Mutating a minibinder against 8-oxo-dGTP diphosphatase

The target is 8-oxo-dGTP diphosphatase from Bacteroidota: MQSAIRVTCAIIFENKQVLCAQRSKNMSHPLLWEFPGGKIEERETESACIIREIKEELNIEINILERLESHYHTYPQKKEIELIPFICGYKSGNFKLKEHKEIRWVPICEIDQLDWAAADIPIMKFILNKYCSLQKISK

The starting binder is: QINLSDKQLEKIVSKAVEKILKNPYVDKKDKKQAEQYFYIELPVGIDELTEENREKVQKLFDEKFQ

Predicted starting complex, target first:
Amino acid sequence: MQSAIRVTCAIIFENKQVLCAQRSKNMSHPLLWEFPGGKIEERETESACIIREIKEELNIEINILERLESHYHTYPQKKEIELIPFICGYKSGNFKLKEHKEIRWVPICEIDQLDWAAADIPIMKFILNKYCSLQKISK
Amino acid sequence: QINLSDKQLEKIVSKAVEKILKNPYVDKKDKKQAEQYFYIELPVGIDELTEENREKVQKLFDEKFQ
């Protein structure tokens, strides 16, 4: 019996930019970009998880604004990952990186220019498609 | 810059506010959180609107979220 590993991630918006995080050289999938987050712990809700992970990794407070549909990804010879994305807003705090090499506020329409971790690519493309377009009114 | 009519502004604001009201993650008593979500979900970037349109968008949000 096999179940997916449940991992939350935060798409943190401010001023038409999204916060992107670059994995460190010593992490798995080194130097690739991701939406920050982490594995849901035992008896932890999705919402508690993402708030905890962002505080631990970046030292900031966020507002959870929306839960997006999960995306599933399987790396070669690894368990399937259920990546659970949340639309978030920056709330407060001063950034202090614990593990990531870099964080960067990236204009939404430019996020596809980064070298993303494979699991994050479908979410990145969803965000690009939904939030970059100025033509939504005319559709 | 984009200059929308009052009718167009009313439509996009109403739609975004409706999303807020249906959203279980947004505390309706927390106007600042709701406002943050509102501007994320607005289909036009606020910096792309004329100043007059921006003022009207904020006024409409304030009226509908009271």

All structures and effects described here are model-based predictions, untested by experiment.

The first mutant, Y25E, is predicted to bind worse than the starting design, which remains the current lead. Binder loop residue Y25 lies against target I64, L65, E66, R67 and F86, whereas the mutant cannot be placed reliably. Glutamate probably fails to replace the broad aromatic surface and may repel target E66.

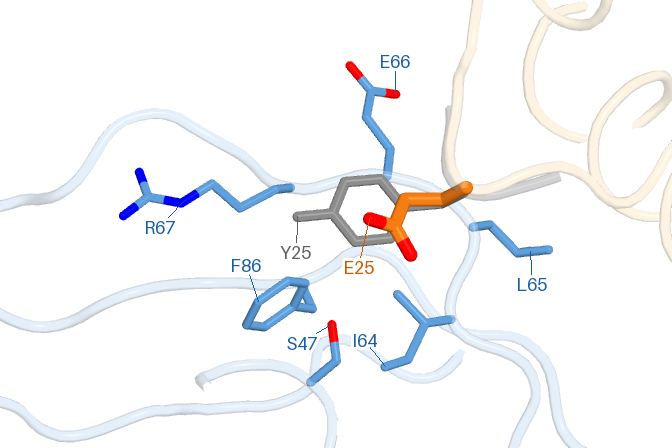
Y25E overlaid on the earlier pose near target L65, E66, R67 and F86, with the old side chain gray, the new one orange and target residues blue. In every panel, a dashed line is a polar contact in that particular model; the text goes by what most predictions agree on, which may be fewer bonds.

With Q33S+I40E, both in helix 2, predicted affinity decreases sharply. Binder Q33 hydrogen-bonds to the backbone of target I64, while binder I40 rests against target F13 and Y131. The mutant's pose is uncertain. Burying a charge beside those rings is plausibly costly, but either mutation could be responsible.

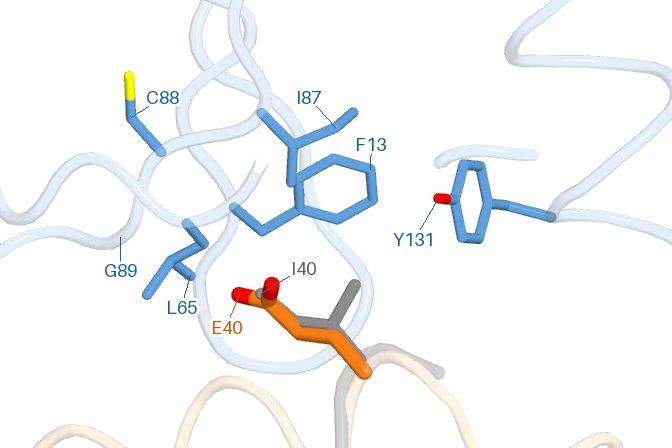
I40E overlaid on the earlier pose near target F13, I87 and Y131.

I40M is predicted to diminish binding. Methionine still meets target F13 and Y131 and also reaches L65 and I87, but binder Q33 loses its contact with target L65. The longer, more flexible chain may disturb neighboring packing, so touching more residues need not help.

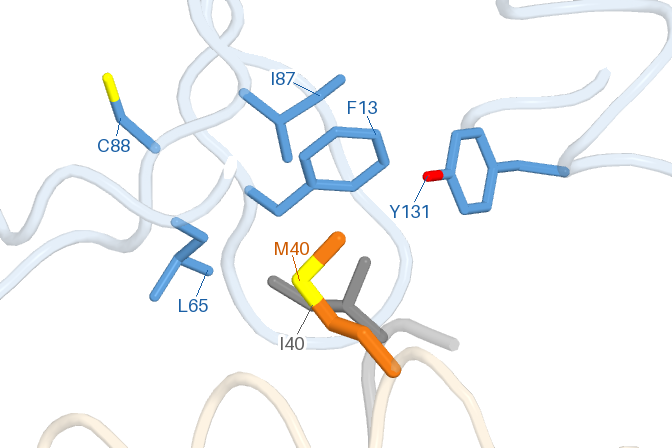
I40M with target F13, L65, I87 and Y131.

Y37R+E48V leaves predicted binding about unchanged and is not kept. In helix 2, arginine turns the hydrogen bond to target E66 into a salt bridge and hydrogen-bonds to target Y131. Binder E41 loses its own bond to that tyrosine but escapes the like charge of target E66, so gains and losses may cancel. Binder loop position 48 has little contact either way.

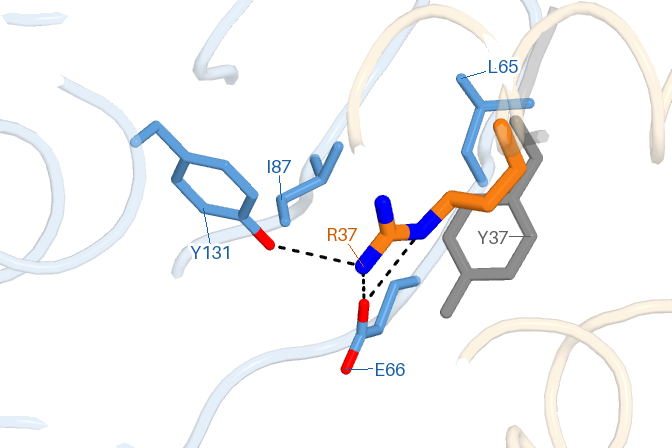
Y37R with target L65, E66 and Y131.

Q33M is predicted to boost binding and becomes the current lead. Methionine gives up the hydrogen bond to the target I64 backbone but stays against target N63 and L65, and binder V26 now meets that leucine too. Nonpolar cover for target L65 seems to be worth more than the lost bond.

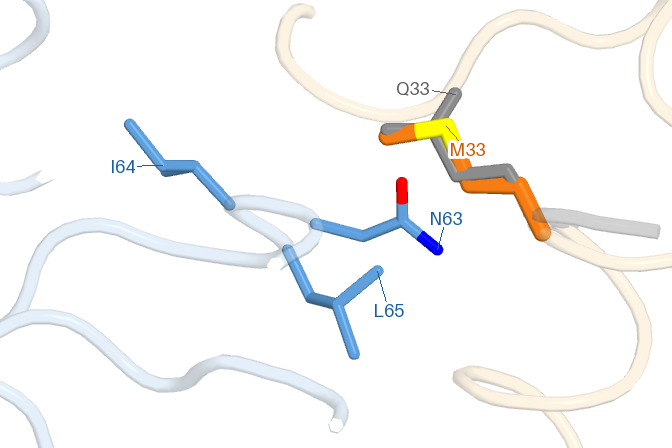
Q33M with target N63, I64 and L65.

For Q36S, in helix 2, predicted binding is greatly reduced. Binder Q36 hydrogen-bonds to target N63 and the Y90 backbone while lying against target L65 and G89. No dependable pose emerges with serine, which is probably too short to bridge those partners.

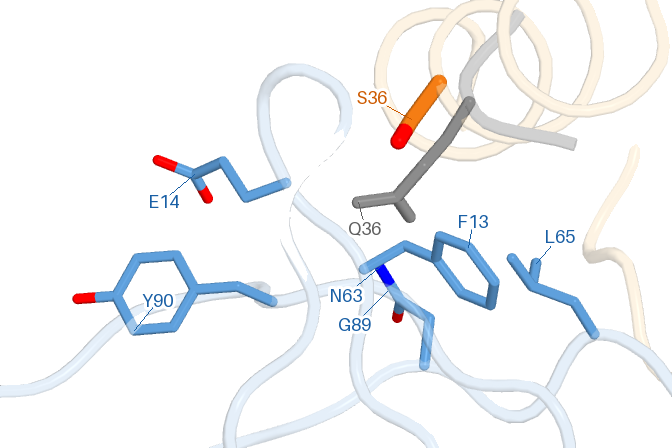
Q36S with target N63, G89 and Y90.

Q36H is predicted to be very harmful, and its placement is also unresolved. Histidine can form hydrogen bonds, but its rigid ring presumably cannot match the reach and geometry of the glutamine amide.

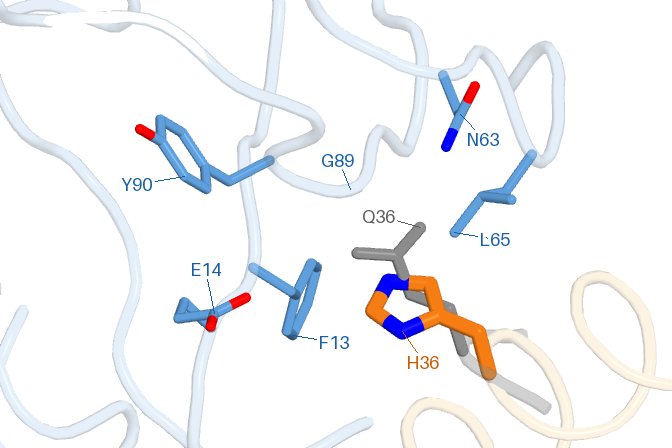
Q36H with target N63, G89 and Y90.

The mutant M33Y+I40S is predicted to bind far worse. It puts a bulky ring where methionine meets target N63 and L65, and a small polar group where isoleucine meets target F13, I87 and Y131. Crowding and lost hydrophobic contact are both plausible, but there is no trustworthy pose to check.

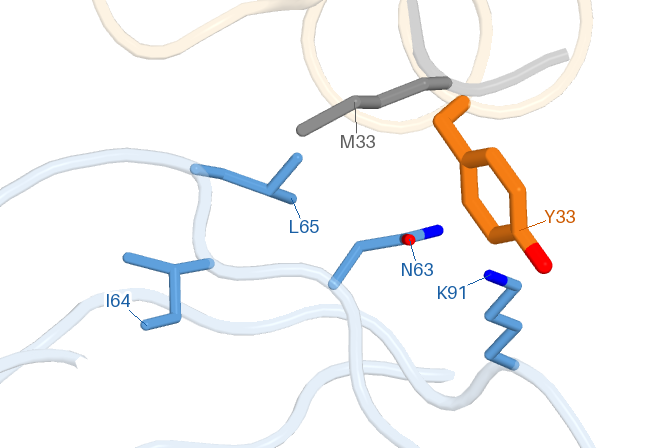
M33Y overlaid on the earlier pose near target N63, I64 and L65.

Y37R+I40L brings a large decrease in predicted affinity. Arginine again pairs with target E66, and leucine keeps target F13 and Y131 but loses I87. Binder V26 and M33 both leave target L65, and binder E41 loses its hydrogen bond to target Y131. Since Y37R is tolerated in an earlier combination, leucine's different branching is the likelier cause, though it is not isolated here.

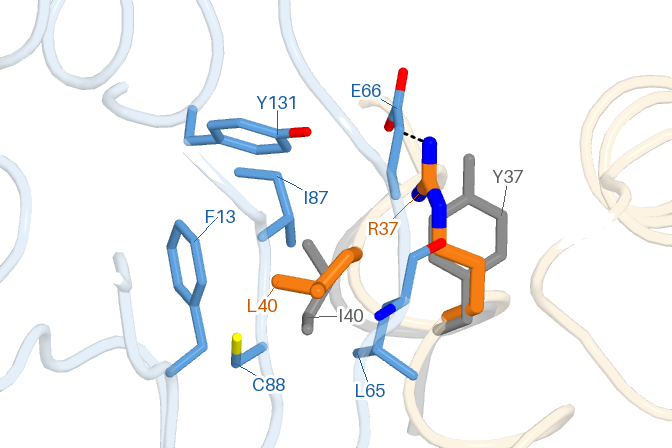
Y37R+I40L with target F13, L65, E66, I87 and Y131.

With the loop mutations N23S+G45A, predicted affinity increases, and both enter the current lead. Serine preserves the hydrogen bond to the target L65 backbone, and alanine, like glycine, only grazes target K16. Binder Y37 now leans on target E66, and binder K19 forms a salt bridge with that glutamate, although it also nears the positive target K130. Either mutation may help the binder settle into place.

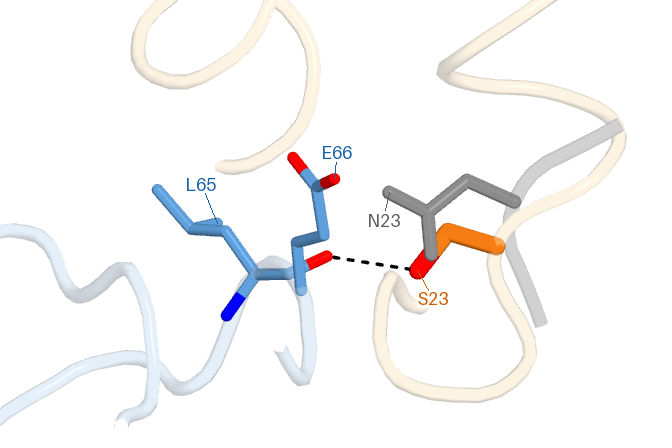
N23S with target L65 and E66.

Q8E+I20V, in helix 1, is predicted to be helpful and is carried forward. Neither position touches the target consistently before or after, so the contacts do not explain the gain.

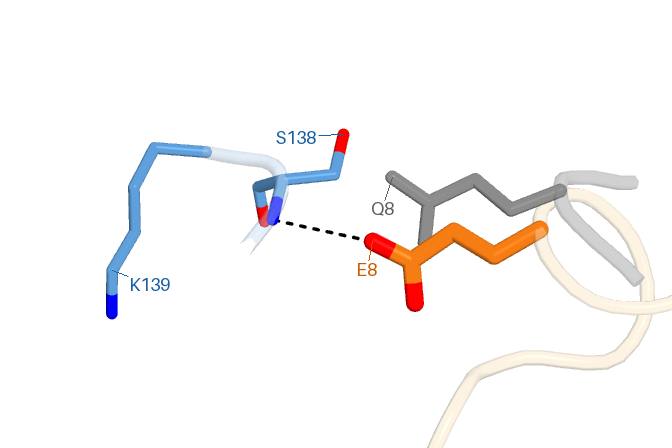
Q8E with target S138 and K139.

S23M+I40Y is predicted to diminish binding severely, and no clear binding mode remains. Methionine lacks a hydroxyl to offer the target L65 backbone, and tyrosine may be too large for the space beside target F13 and Y131. Their effects cannot be separated.

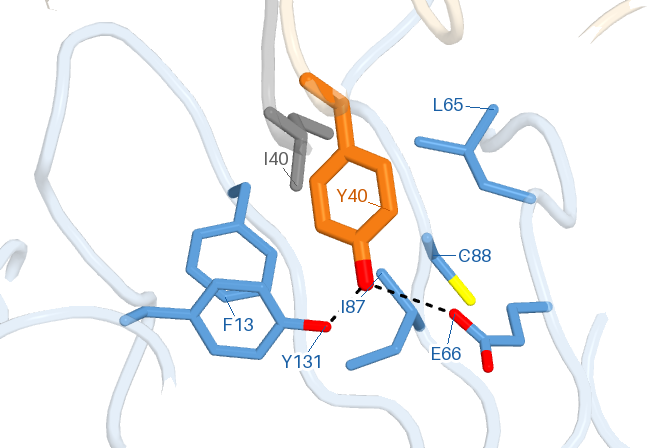
I40Y with target F13, I87 and Y131.

After E8K+I40V, predicted binding is essentially unchanged, and the current lead stays. Lysine hydrogen-bonds to the backbone of target I137 and K139. Valine keeps target F13 but loses Y131, while the backbones of binder V40 and L42 bond to target K16. Valine may be tolerated because it branches like isoleucine, or the new bonds may offset a loss.

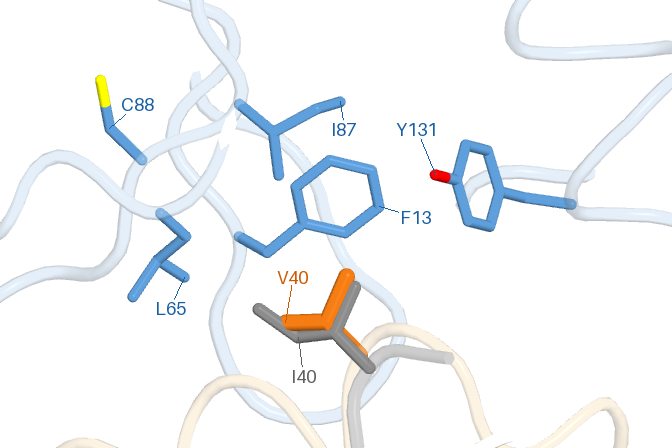
I40V with target F13 and Y131.

E8T+P43I is predicted to be harmless but no better, and is not kept. Threonine makes no lasting contact, while the loop isoleucine reaches target F13 and I108. Binder V44 gains target Y131 and S133 as binder E41 stops packing against that tyrosine, which suggests a roughly even trade.

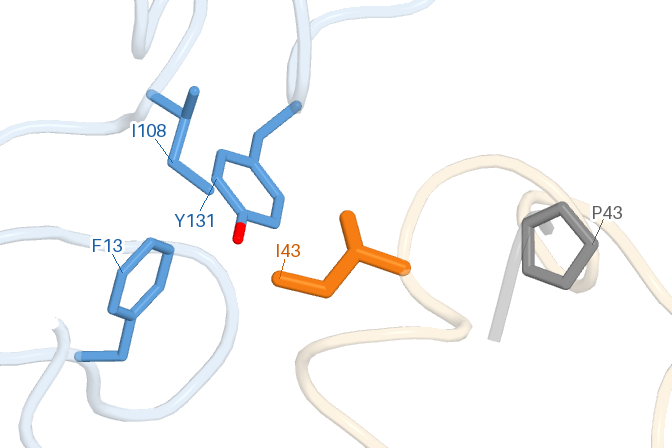
P43I near target F13, I108 and Y131, with the old binder overlaid on the new pose.

K19E+Q36V is predicted to bind much worse. K19E removes a positive charge near target K130, but valine loses the hydrogen bonds to target N63 and Y90 and only brushes L65 and G89. Given the serine and histidine mutants, losing binder Q36 is probably the main cost.

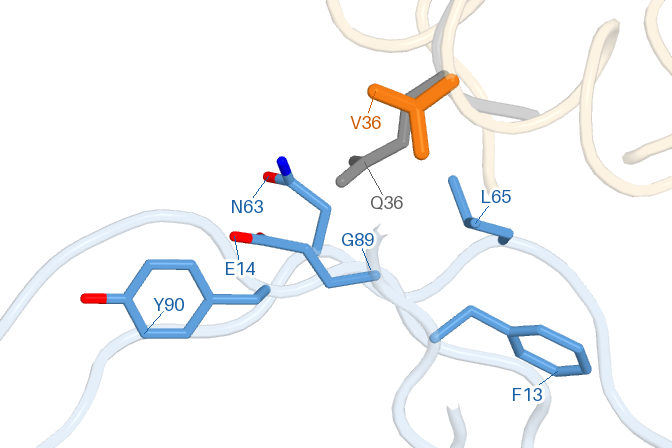
Q36V with target N63, L65, G89 and Y90.

With Y25R+I40E, predicted binding is strongly reduced. Charges replace both the ring lying across target I64 to R67 and the hydrocarbon beside target F13 and Y131, and the binder finds no convincing position. Both changes probably remove useful packing.

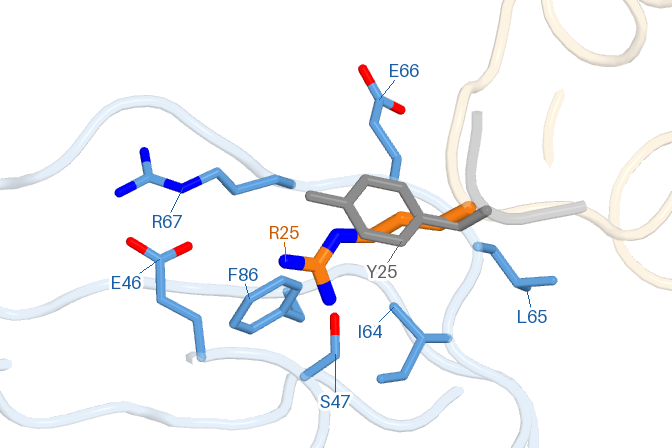
Y25R overlaid on the earlier pose near target L65, E66, R67 and F86.

The loop mutations V26Q+P43K are predicted to be very harmful. Lysine gains contact with target K130 and Y131 and a backbone hydrogen bond with target Q135, while binder L4 reaches target I137. However, glutamine loses valine's contact with target L65, and binder Y25 slips off target L65 and F86. The new contacts apparently cannot compensate for that hydrophobic patch.

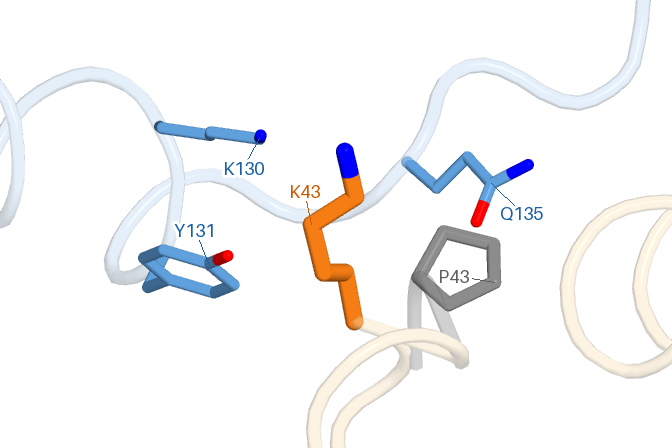
P43K with target K130, Y131 and Q135.

The best design overall carries Q8E+I20V+N23S+Q33M+G45A and is predicted to bind far better than the start, with a confidently modelled interface. Its sequence is: QINLSDKELEKIVSKAVEKVLKSPYVDKKDKKMAEQYFYIELPVAIDELTEENREKVQKLFDEKFQ

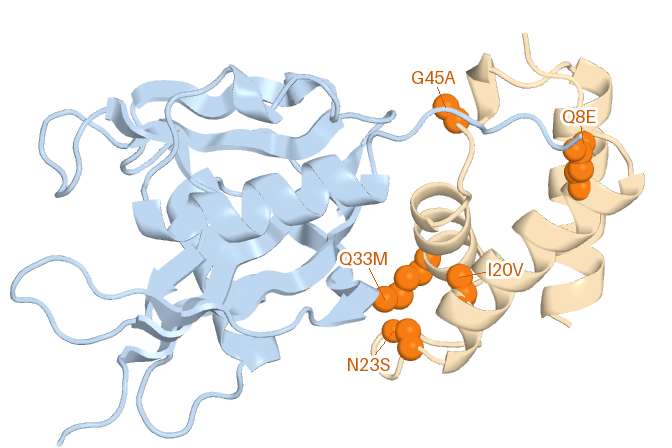
The final complex, with the target pale blue, the binder pale orange and side chains that differ from the start as orange spheres.

The predictions favor a binder that covers the target strand around L65 with an aromatic ring at binder position 25 and nonpolar side chains at 26 and 33, while a small polar residue at 23 hydrogen-bonds to the strand's backbone. They favor glutamine at binder position 36 to bridge target N63 and Y90, and isoleucine, or possibly valine, at 40 beside target F13. Around this core, binder Y37 hydrogen-bonds to target E66, and binder E41 pairs with target K130 and Y131.

The predictions argue against replacing binder Q36, putting a charge at 25, or placing polar, longer or bulkier residues at 40, although much of the evidence at 40 comes from paired mutations. They also disfavor gaining contacts elsewhere at the price of uncovering target L65.